# Reading the interface between a minibinder and BasR

The starting design was an 89-residue minibinder that laid a helix and part of its sheet against BasR, a transcriptional regulatory protein from Escherichia coli. Every structure and outcome here came from computer prediction, not from an experiment.

Target sequence: MKILIVEDDTLLLQGLILAAQTEGYACDSVTTARMAEQSLEAGHYSLVVLDLGLPDEDGLHFLARIRQKKYTLPVLILTARDTLTDKIAGLDVGADDYLVKPFALEELHARIRALLRRHNNQGESELIVGNLTLNMGRRQVWMGGEELILTPKEYALLSRLMLKAGSPVHREILYNDIYNWDNEPSTNTLEVHIHNLRDKVGKARIRTVRGFGYMLVANEEN

Starting binder: PIVEVDLDTSDVSDEAAAKVRLRLALVREQHNEPDVTIRATTEKGKEATTFIIAVIRGDRVLIYNVIVNKKNEVTIYLDFKKLPHHHHQ

In silico complex, binder last:
Amino acid sequence: MKILIVEDDTLLLQGLILAAQTEGYACDSVTTARMAEQSLEAGHYSLVVLDLGLPDEDGLHFLARIRQKKYTLPVLILTARDTLTDKIAGLDVGADDYLVKPFALEELHARIRALLRRHNNQGESELIVGNLTLNMGRRQVWMGGEELILTPKEYALLSRLMLKAGSPVHREILYNDIYNWDNEPSTNTLEVHIHNLRDKVGKARIRTVRGFGYMLVANEEN
Amino acid sequence: PIVEVDLDTSDVSDEAAAKVRLRLALVREQHNEPDVTIRATTEKGKEATTFIIAVIRGDRVLIYNVIVNKKNEVTIYLDFKKLPHHHHQ
């Protein structure tokens, strides 16, 4: 899953990038509304973190505009403003949640998880695929009663594959979920993370779909 | 970056102290730029010890408040401020 962060202050932006990366989210970042729109047109994002105080356009005006263009992805507003009037204005324009500075990092992560869960699959707190159990709210995966110890990138891949269990996921989607514009690893490819994940869940559980990507087998093979 | 560290972890558990040092290391790595100053200080209170990691560039400050309560539970708050006028020179 990939997040777009829209924030004009470079210190705060770097802090938000670090927070997202430590939780295993791939992210792209931009400093203006114009660049945010260009990224939305060019890329695929699961969520936007939007600061309202952008230099080129009022953030609420920008949000209203992208909603008129039928962008439906979740938007988390980040702001210093916490009045009831400001929160109502953001939600009336089409924001999905609101986060006021200062905030706990765990609160940021919990709100992102909640928004992503609602966008992907409402009503399910756990997803079960054979002996695998995904709890999206806790960011945990269990296999046959034991919690799997996953790196953030491994969690991102396995959760995507589990959401689409029995159907191939295109390699570009998986790549987009774990990498961003600024972080191109020279030695850590998607194939390396898939290999490590196979070692943890069973080599037969994740099939290569040649010329396309990967698929988590819906039925337990062992 | 200019790094000024004055952390006193004597009143917190080894695990909490390790989390504080890890946060500082992550912040130093993320903000490894010549025009940045990183200051880490300790404020001891009755209900908690707060380790303040401030990332400063010009009149902008990114603040990590790493709060360790009496049970040695660690919570990290992120704040951002624009400093008031520095015209007092």

The binder's fifth strand made backbone hydrogen bonds with target Phe103 and Leu105. Its first helix and the following loop met target Gln14 and Leu18, while its third and fourth strands covered target Asp9 through Leu12. Each mutant was built on and compared with the template, meaning the best design up to that point. Residues belong to the binder unless marked as the target's.

## The pairing strand and its surroundings

The first mutant changed leucine 78 to tyrosine. Leu78, on the fifth strand, shared a backbone hydrogen bond with target Phe103 and nestled against target Phe103 and Leu105. The change was predicted to be detrimental to binding. Tyr78 kept those contacts and reached target Gly15 and Ala19, but Phe80 lost target Leu12, so the larger ring may have disturbed how the strand sat.

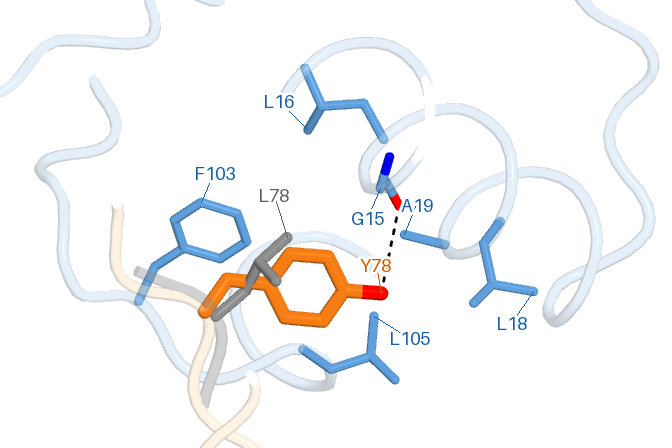
Leucine 78 (gray) to tyrosine (orange), with target residues including Gly15, Ala19, Phe103 and Leu105 in blue. In every panel, a dashed line is a polar contact in that particular model; a bond that most other predictions lack is treated as absent in the text.

Changing the same leucine 78 to glycine removed its side chain altogether. In the model, this rendered the binder far less potent than the template. No reliable bound arrangement emerged. Presumably glycine both gave up hydrophobic contact and loosened the strand.

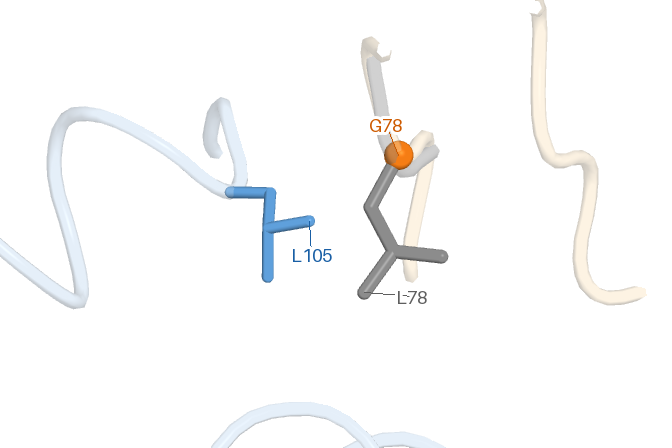
Leucine 78 to glycine, overlaid beside target Leu105.

Next came glutamine 30 to phenylalanine with aspartate 79 to phenylalanine. Gln30, on the helix, hydrogen-bonded to the backbone of target Gln14 and touched target Leu18, while Asp79 rested on target Pro102. The pair seemed to leave predicted affinity lower. Phe30 reached target Ile17 but lost the hydrogen bond, Phe79 stayed on target Pro102, and Arg57 traded target Thr10 and Leu11 for target Gln14. Neither change could be blamed alone.

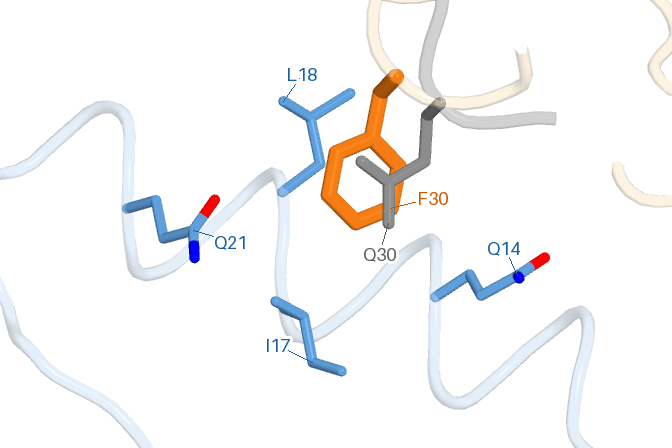
Glutamine 30 to phenylalanine, with target Gln14, Ile17, Leu18 and Gln21.

Isoleucine 56 to tryptophan enlarged a third-strand residue that only grazed target Leu11. This mutant was expected to bind about as tightly as the template, and was not kept. Trp56 found no lasting contact, suggesting that its bulk lay outside the interface.

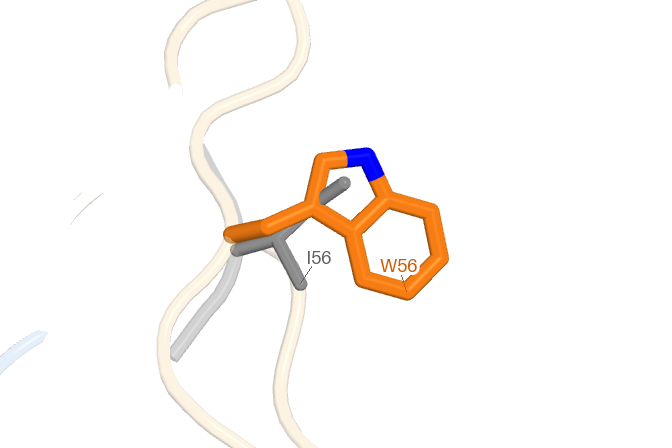
Isoleucine 56 to tryptophan, with no target residue near enough to draw.

Leucine 26 to tryptophan was paired with tyrosine 77 to phenylalanine. Leu26 leaned from the helix onto target Leu18, and Tyr77 lay over target Phe103 and Ala104. Set against the template, the mutant's computed binding was inferior. Phe77 kept the same partners, while Trp26 also reached target Thr22, His170, Ile173 and Phe212. Arg57 lost target Leu11 and Phe80 lost target Asp9, so the wider reach may have come at the expense of the main site.

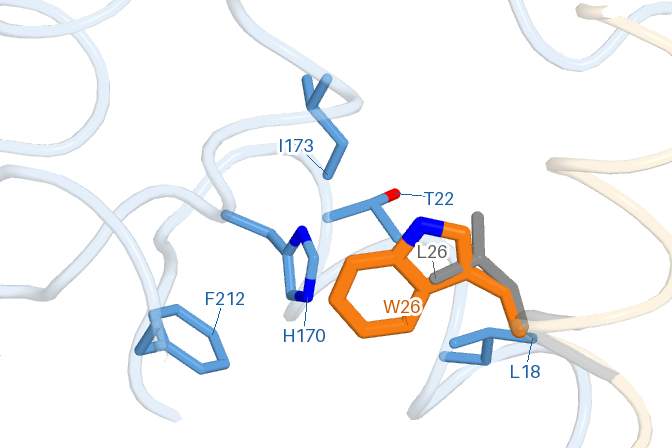
Leucine 26 to tryptophan, overlaid among target Leu18, Thr22, His170, Ile173 and Phe212.

Valine 55 to tryptophan came with leucine 78 to valine. Val55, on the third strand, only brushed target Leu11, whereas Leu78 sat against target Phe103 and Leu105. Under these changes, predicted binding was far worse, and the model could not place the binder with confidence. Valine may have been too short, tryptophan too bulky, or both.

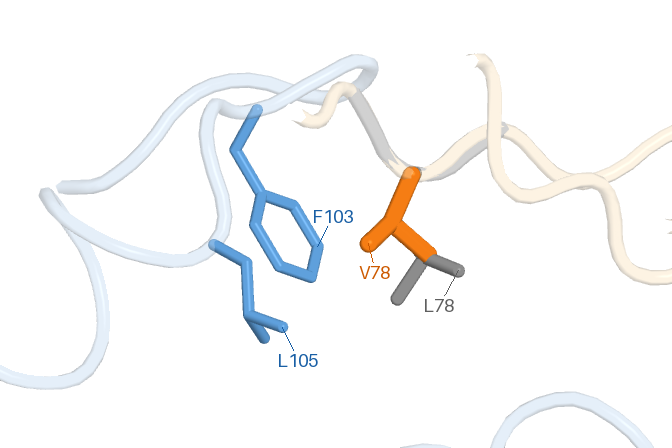
Leucine 78 to valine, overlaid beside target Phe103 and Leu105.

## The end of the helix and the sheet edge

With the starting design still the template, the next mutant changed histidine 31 to phenylalanine and valine 61 to alanine. His31, in the loop after the helix, hydrogen-bonded to target Gln14, and Val61, on the fourth strand, hardly reached target Leu11. Together the changes were predicted to benefit binding, and both entered the template. Phe31 gave up the hydrogen bond but lay against both Leu11 and Gln14 of the target, while Ala61 remained peripheral. Covering that leucine with a nonpolar ring was a plausible reason, although neither change was tested alone.

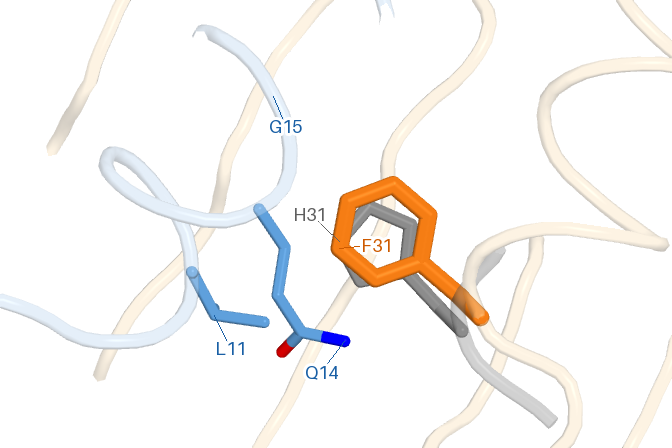
Histidine 31 to phenylalanine, with target Leu11, Gln14 and Gly15.

Glutamine 30 to histidine altered the adjacent residue, which touched target Gln14 and Leu18. The prediction suggested a more potent binder, and His30 was carried forward. It kept the hydrogen bond to the backbone of target Gln14, added one to that residue's side chain and touched target Ile17. A compact polar ring may simply have fitted well in this particular background.

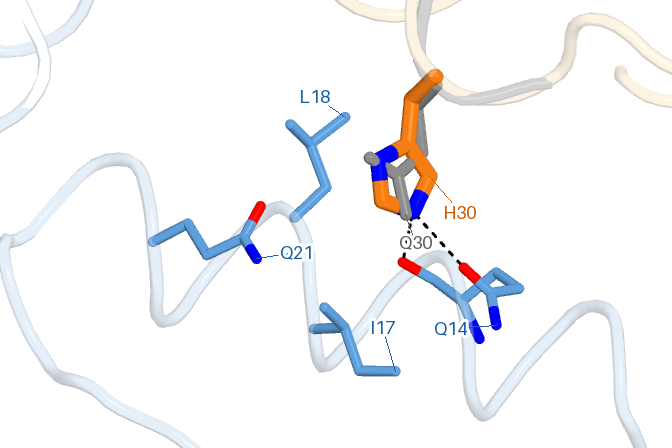
Glutamine 30 to histidine, overlaid beside target Gln14, Ile17, Leu18 and Gln21.

Back on the fifth strand, tyrosine 77 to isoleucine was combined with phenylalanine 80 to serine. Tyr77 covered target Phe103 and Ala104, and Phe80 met target Asp9 and Leu12. Modelled affinity appeared higher, and this mutant became the template. Ile77 added target Pro102, while Ser80 retained only target Leu12. Taking a large hydrophobic ring away from a charged aspartate may have helped, but the contributions were not separated.

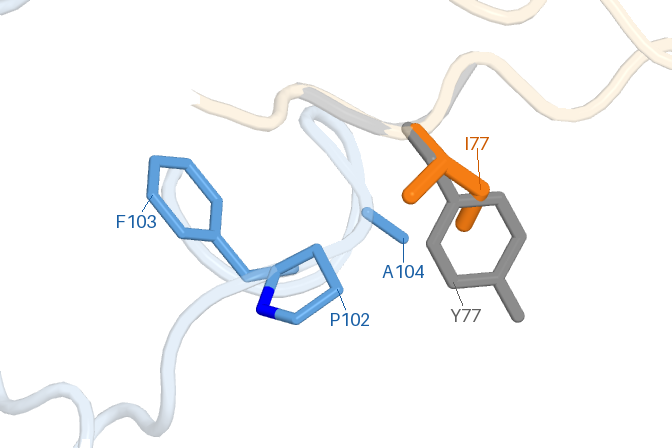
Tyrosine 77 to isoleucine, overlaid beside target Pro102, Phe103 and Ala104.

Histidine 30 to glutamine was then tried with threonine 75 to valine. His30 bonded to the backbone and side chain of target Gln14, and Thr75 skimmed target Ala104. By the prediction, the mutant probably bound just as tightly, so the template stayed. Gln30 hydrogen-bonded to target Gln14 and Lys164, and Val75 remained marginal. Glu33 and Arg57 also bonded to target Gln14, perhaps making up for the histidine.

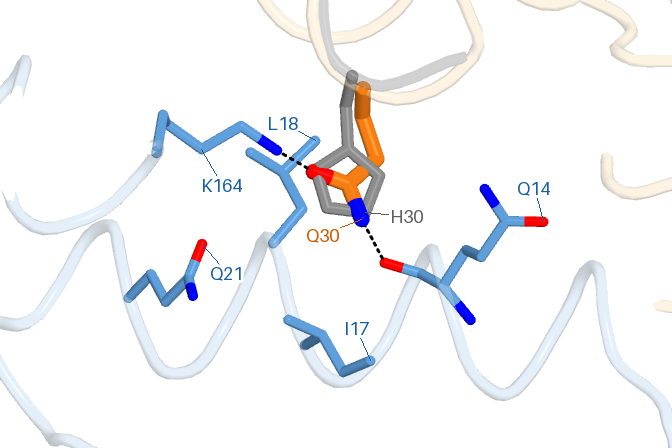
Histidine 30 to glutamine, overlaid near target Gln14, Ile17, Leu18 and Lys164.

Histidine 30 to phenylalanine, on its own, replaced that hydrogen-bonding ring with a nonpolar one. Its computed binding was indistinguishable from the template's, and His30 was retained. Phe30 lay along target Gln14, Ile17 and Leu18, while Glu33 and Arg57 again bonded to target Gln14. In this background, hydrogen bonds from position 30 seemed dispensable.

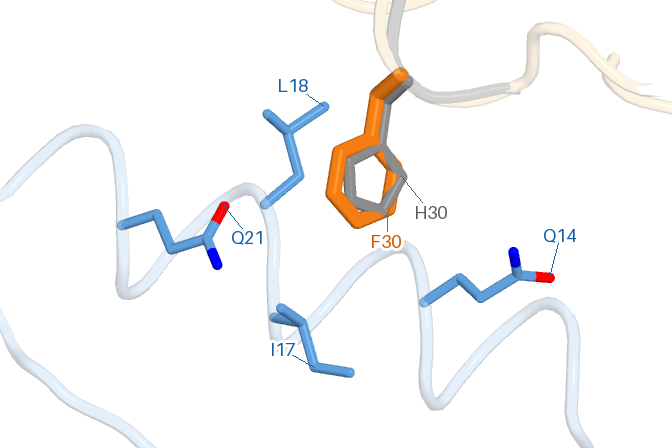
Histidine 30 to phenylalanine, with target Gln14, Ile17, Leu18 and Gln21.

## The rim of the interface

Glutamate 15 to proline accompanied aspartate 79 to lysine. Glu15, early in the helix, had no consistent partner on the target, and Asp79 touched target Pro102. Predicted binding was essentially unaffected, and neither change was kept. Pro15 stayed out of contact and Lys79 still met target Pro102, suggesting that charge mattered little there.

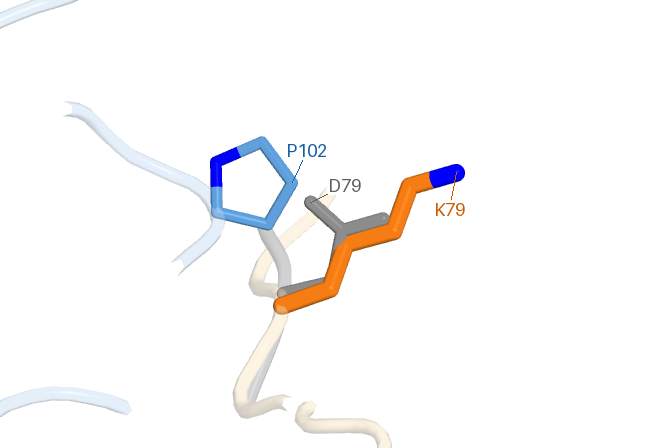
Aspartate 79 to lysine, beside target Pro102.

Arginine 23 to aspartate was joined by histidine 30 to methionine. Arg23, on the helix, had only glancing contact with target Leu18 and Leu105, while His30 held target Gln14. The pair was predicted to be neutral, leaving the template unchanged. Asp23 made no stable contact, and Met30 covered target Gln14, Ile17 and Leu18. Once more Glu33 and Arg57 bonded to target Gln14, which fitted the idea that neighbors could take over the polar role.

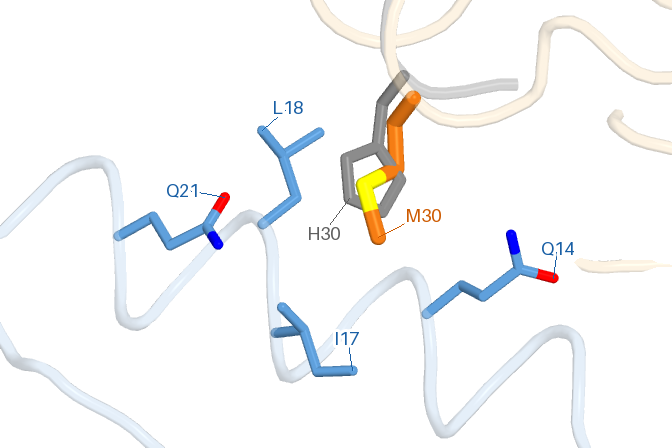
Histidine 30 to methionine, with target Gln14, Ile17, Leu18 and Gln21.

Isoleucine 56 to threonine and alanine 61 to valine changed sheet residues at the fringe of target Leu11. The model suggested an equally potent binder, and the template stood. Both new side chains remained peripheral. Since valine returned without evident cost, Phe31 looked the likelier source of the gain it had shared with Ala61.

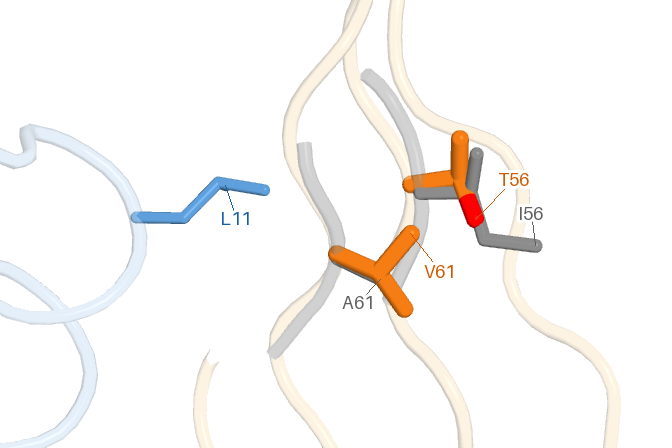
Isoleucine 56 to threonine and alanine 61 to valine, near target Leu11.

## Along the fifth strand

Isoleucine 76 to valine was combined with leucine 78 to tyrosine. Ile76 paired with the backbone of target Leu105 and Leu78 with that of target Phe103, and both touched target Leu105. Predicted affinity came out far lower, and the mutant was dropped. The backbone bonds survived, but Tyr78 extended to target Leu12, Gly15 and Leu16, and Arg57 lost target Leu11. Tyrosine again looked too large for the site, and trimming position 76 may have added to the cost.

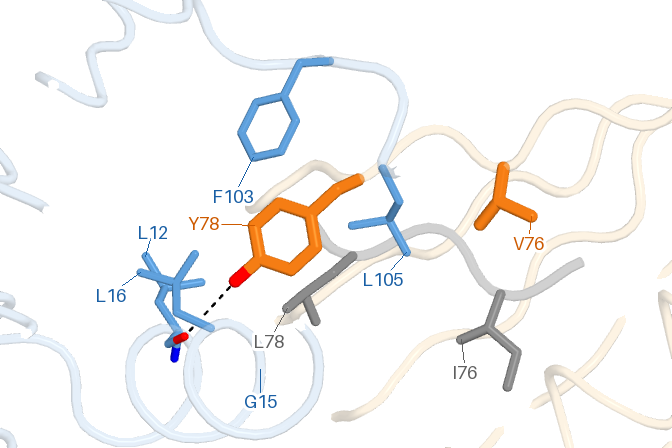
Isoleucine 76 to valine and leucine 78 to tyrosine, with target Leu12, Gly15, Leu16, Phe103 and Leu105.

Arginine 57 to methionine came with serine 80 to leucine. Arg57, on the third strand, hydrogen-bonded to target Thr10 and lay against target Leu11, while Ser80 touched target Leu12. The mutant was expected to bind about as tightly, and was not adopted. Met57 lost the hydrogen bond but kept target Leu11, and Leu80 met target Asp9 and Leu11. New nonpolar contact may have offset the loss.

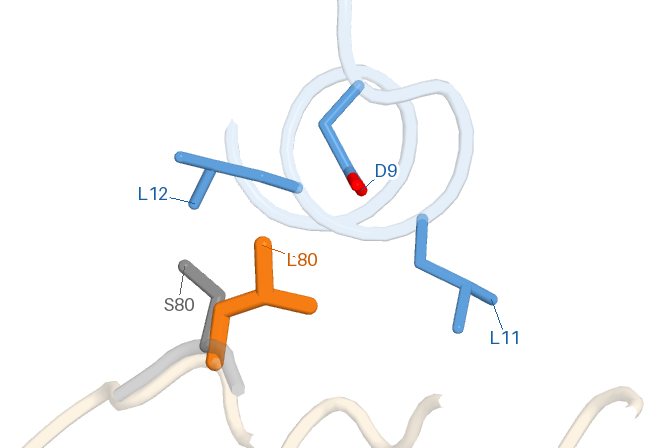
Serine 80 to leucine, with target Asp9, Leu11 and Leu12.

Isoleucine 77 to valine and aspartate 79 to glutamate altered residues that both touched target Pro102, with Ile77 also spanning target Phe103 and Ala104. Compared with the template, computed binding was much the same, so neither was kept. Both new residues touched only target Pro102, and Ser80 gained a hydrogen bond to target Asp9, possibly balancing valine's shorter reach.

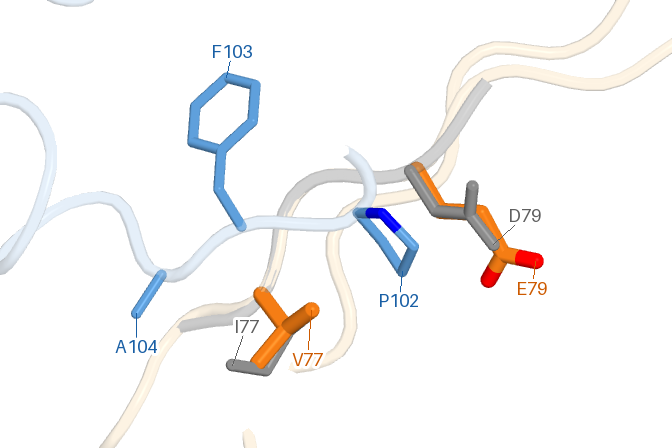
Isoleucine 77 to valine and aspartate 79 to glutamate, with target Pro102, Phe103 and Ala104.

Leucine 22 to threonine was paired with isoleucine 77 to methionine. Leu22, on the helix, had no regular target contact, whereas Ile77 lay across target Pro102 through Ala104. Under these changes, modelled binding was about the same, and the template remained. The new threonine stayed clear of the target, and Met77 apparently did isoleucine's job, touching the same residues.

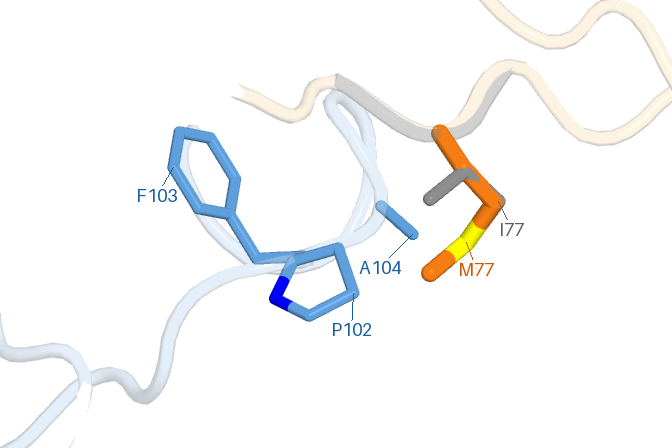
Isoleucine 77 to methionine, with target Pro102, Phe103 and Ala104.

At the same positions, another mutant changed leucine 22 to aspartate and isoleucine 77 to tyrosine. This was predicted to be neutral and was not kept. Asp22 found no partner, and Tyr77 touched target Phe103 and Ala104 but not target Pro102. Tolerance of the original tyrosine hinted that replacing Phe80 had mattered more than introducing Ile77.

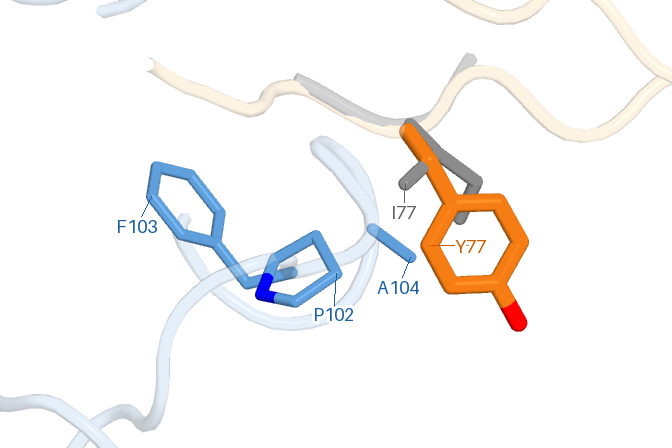
Isoleucine 77 to tyrosine, with target Pro102, Phe103 and Ala104.

## The whole interface

The best design carried glutamine 30 to histidine, histidine 31 to phenylalanine, valine 61 to alanine, tyrosine 77 to isoleucine and phenylalanine 80 to serine. Its predicted binding was far better than the starting design's, and its interface was modelled with confidence.

Final binder: PIVEVDLDTSDVSDEAAAKVRLRLALVREHFNEPDVTIRATTEKGKEATTFIIAVIRGDRALIYNVIVNKKNEVTIILDSKKLPHHHHQ

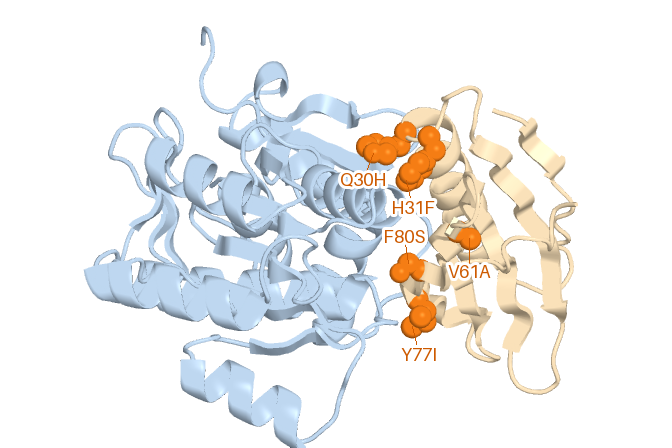
The final complex, with BasR pale blue, the binder pale orange and side chains that differ from the start as orange spheres.

The predictions favored a binder that paired a strand with target Phe103 and Leu105 and backed it with hydrophobic side chains, Ile76 and especially Leu78, with Tyr64 alongside. They also favored nonpolar cover for target Leu11 and Leu12, supplied by Phe31 and Leu62, next to a salt bridge from Arg60 to target Asp9. Positions 60, 62 and 64 were never varied, so their roles rested on contacts alone.

Histidine suited position 30, against target Gln14 and Leu18, although glutamine, phenylalanine and methionine did about as well in the final background. Serine or leucine appeared acceptable in place of Phe80, position 77 accepted several hydrophobic side chains, and position 79 took either charge. The clearest thing to avoid was replacing Leu78, since every mutant with glycine, valine or tyrosine there was predicted to bind worse. Large aromatics at positions 26, 55 and 79 also deserved caution, though each was tried only alongside another change.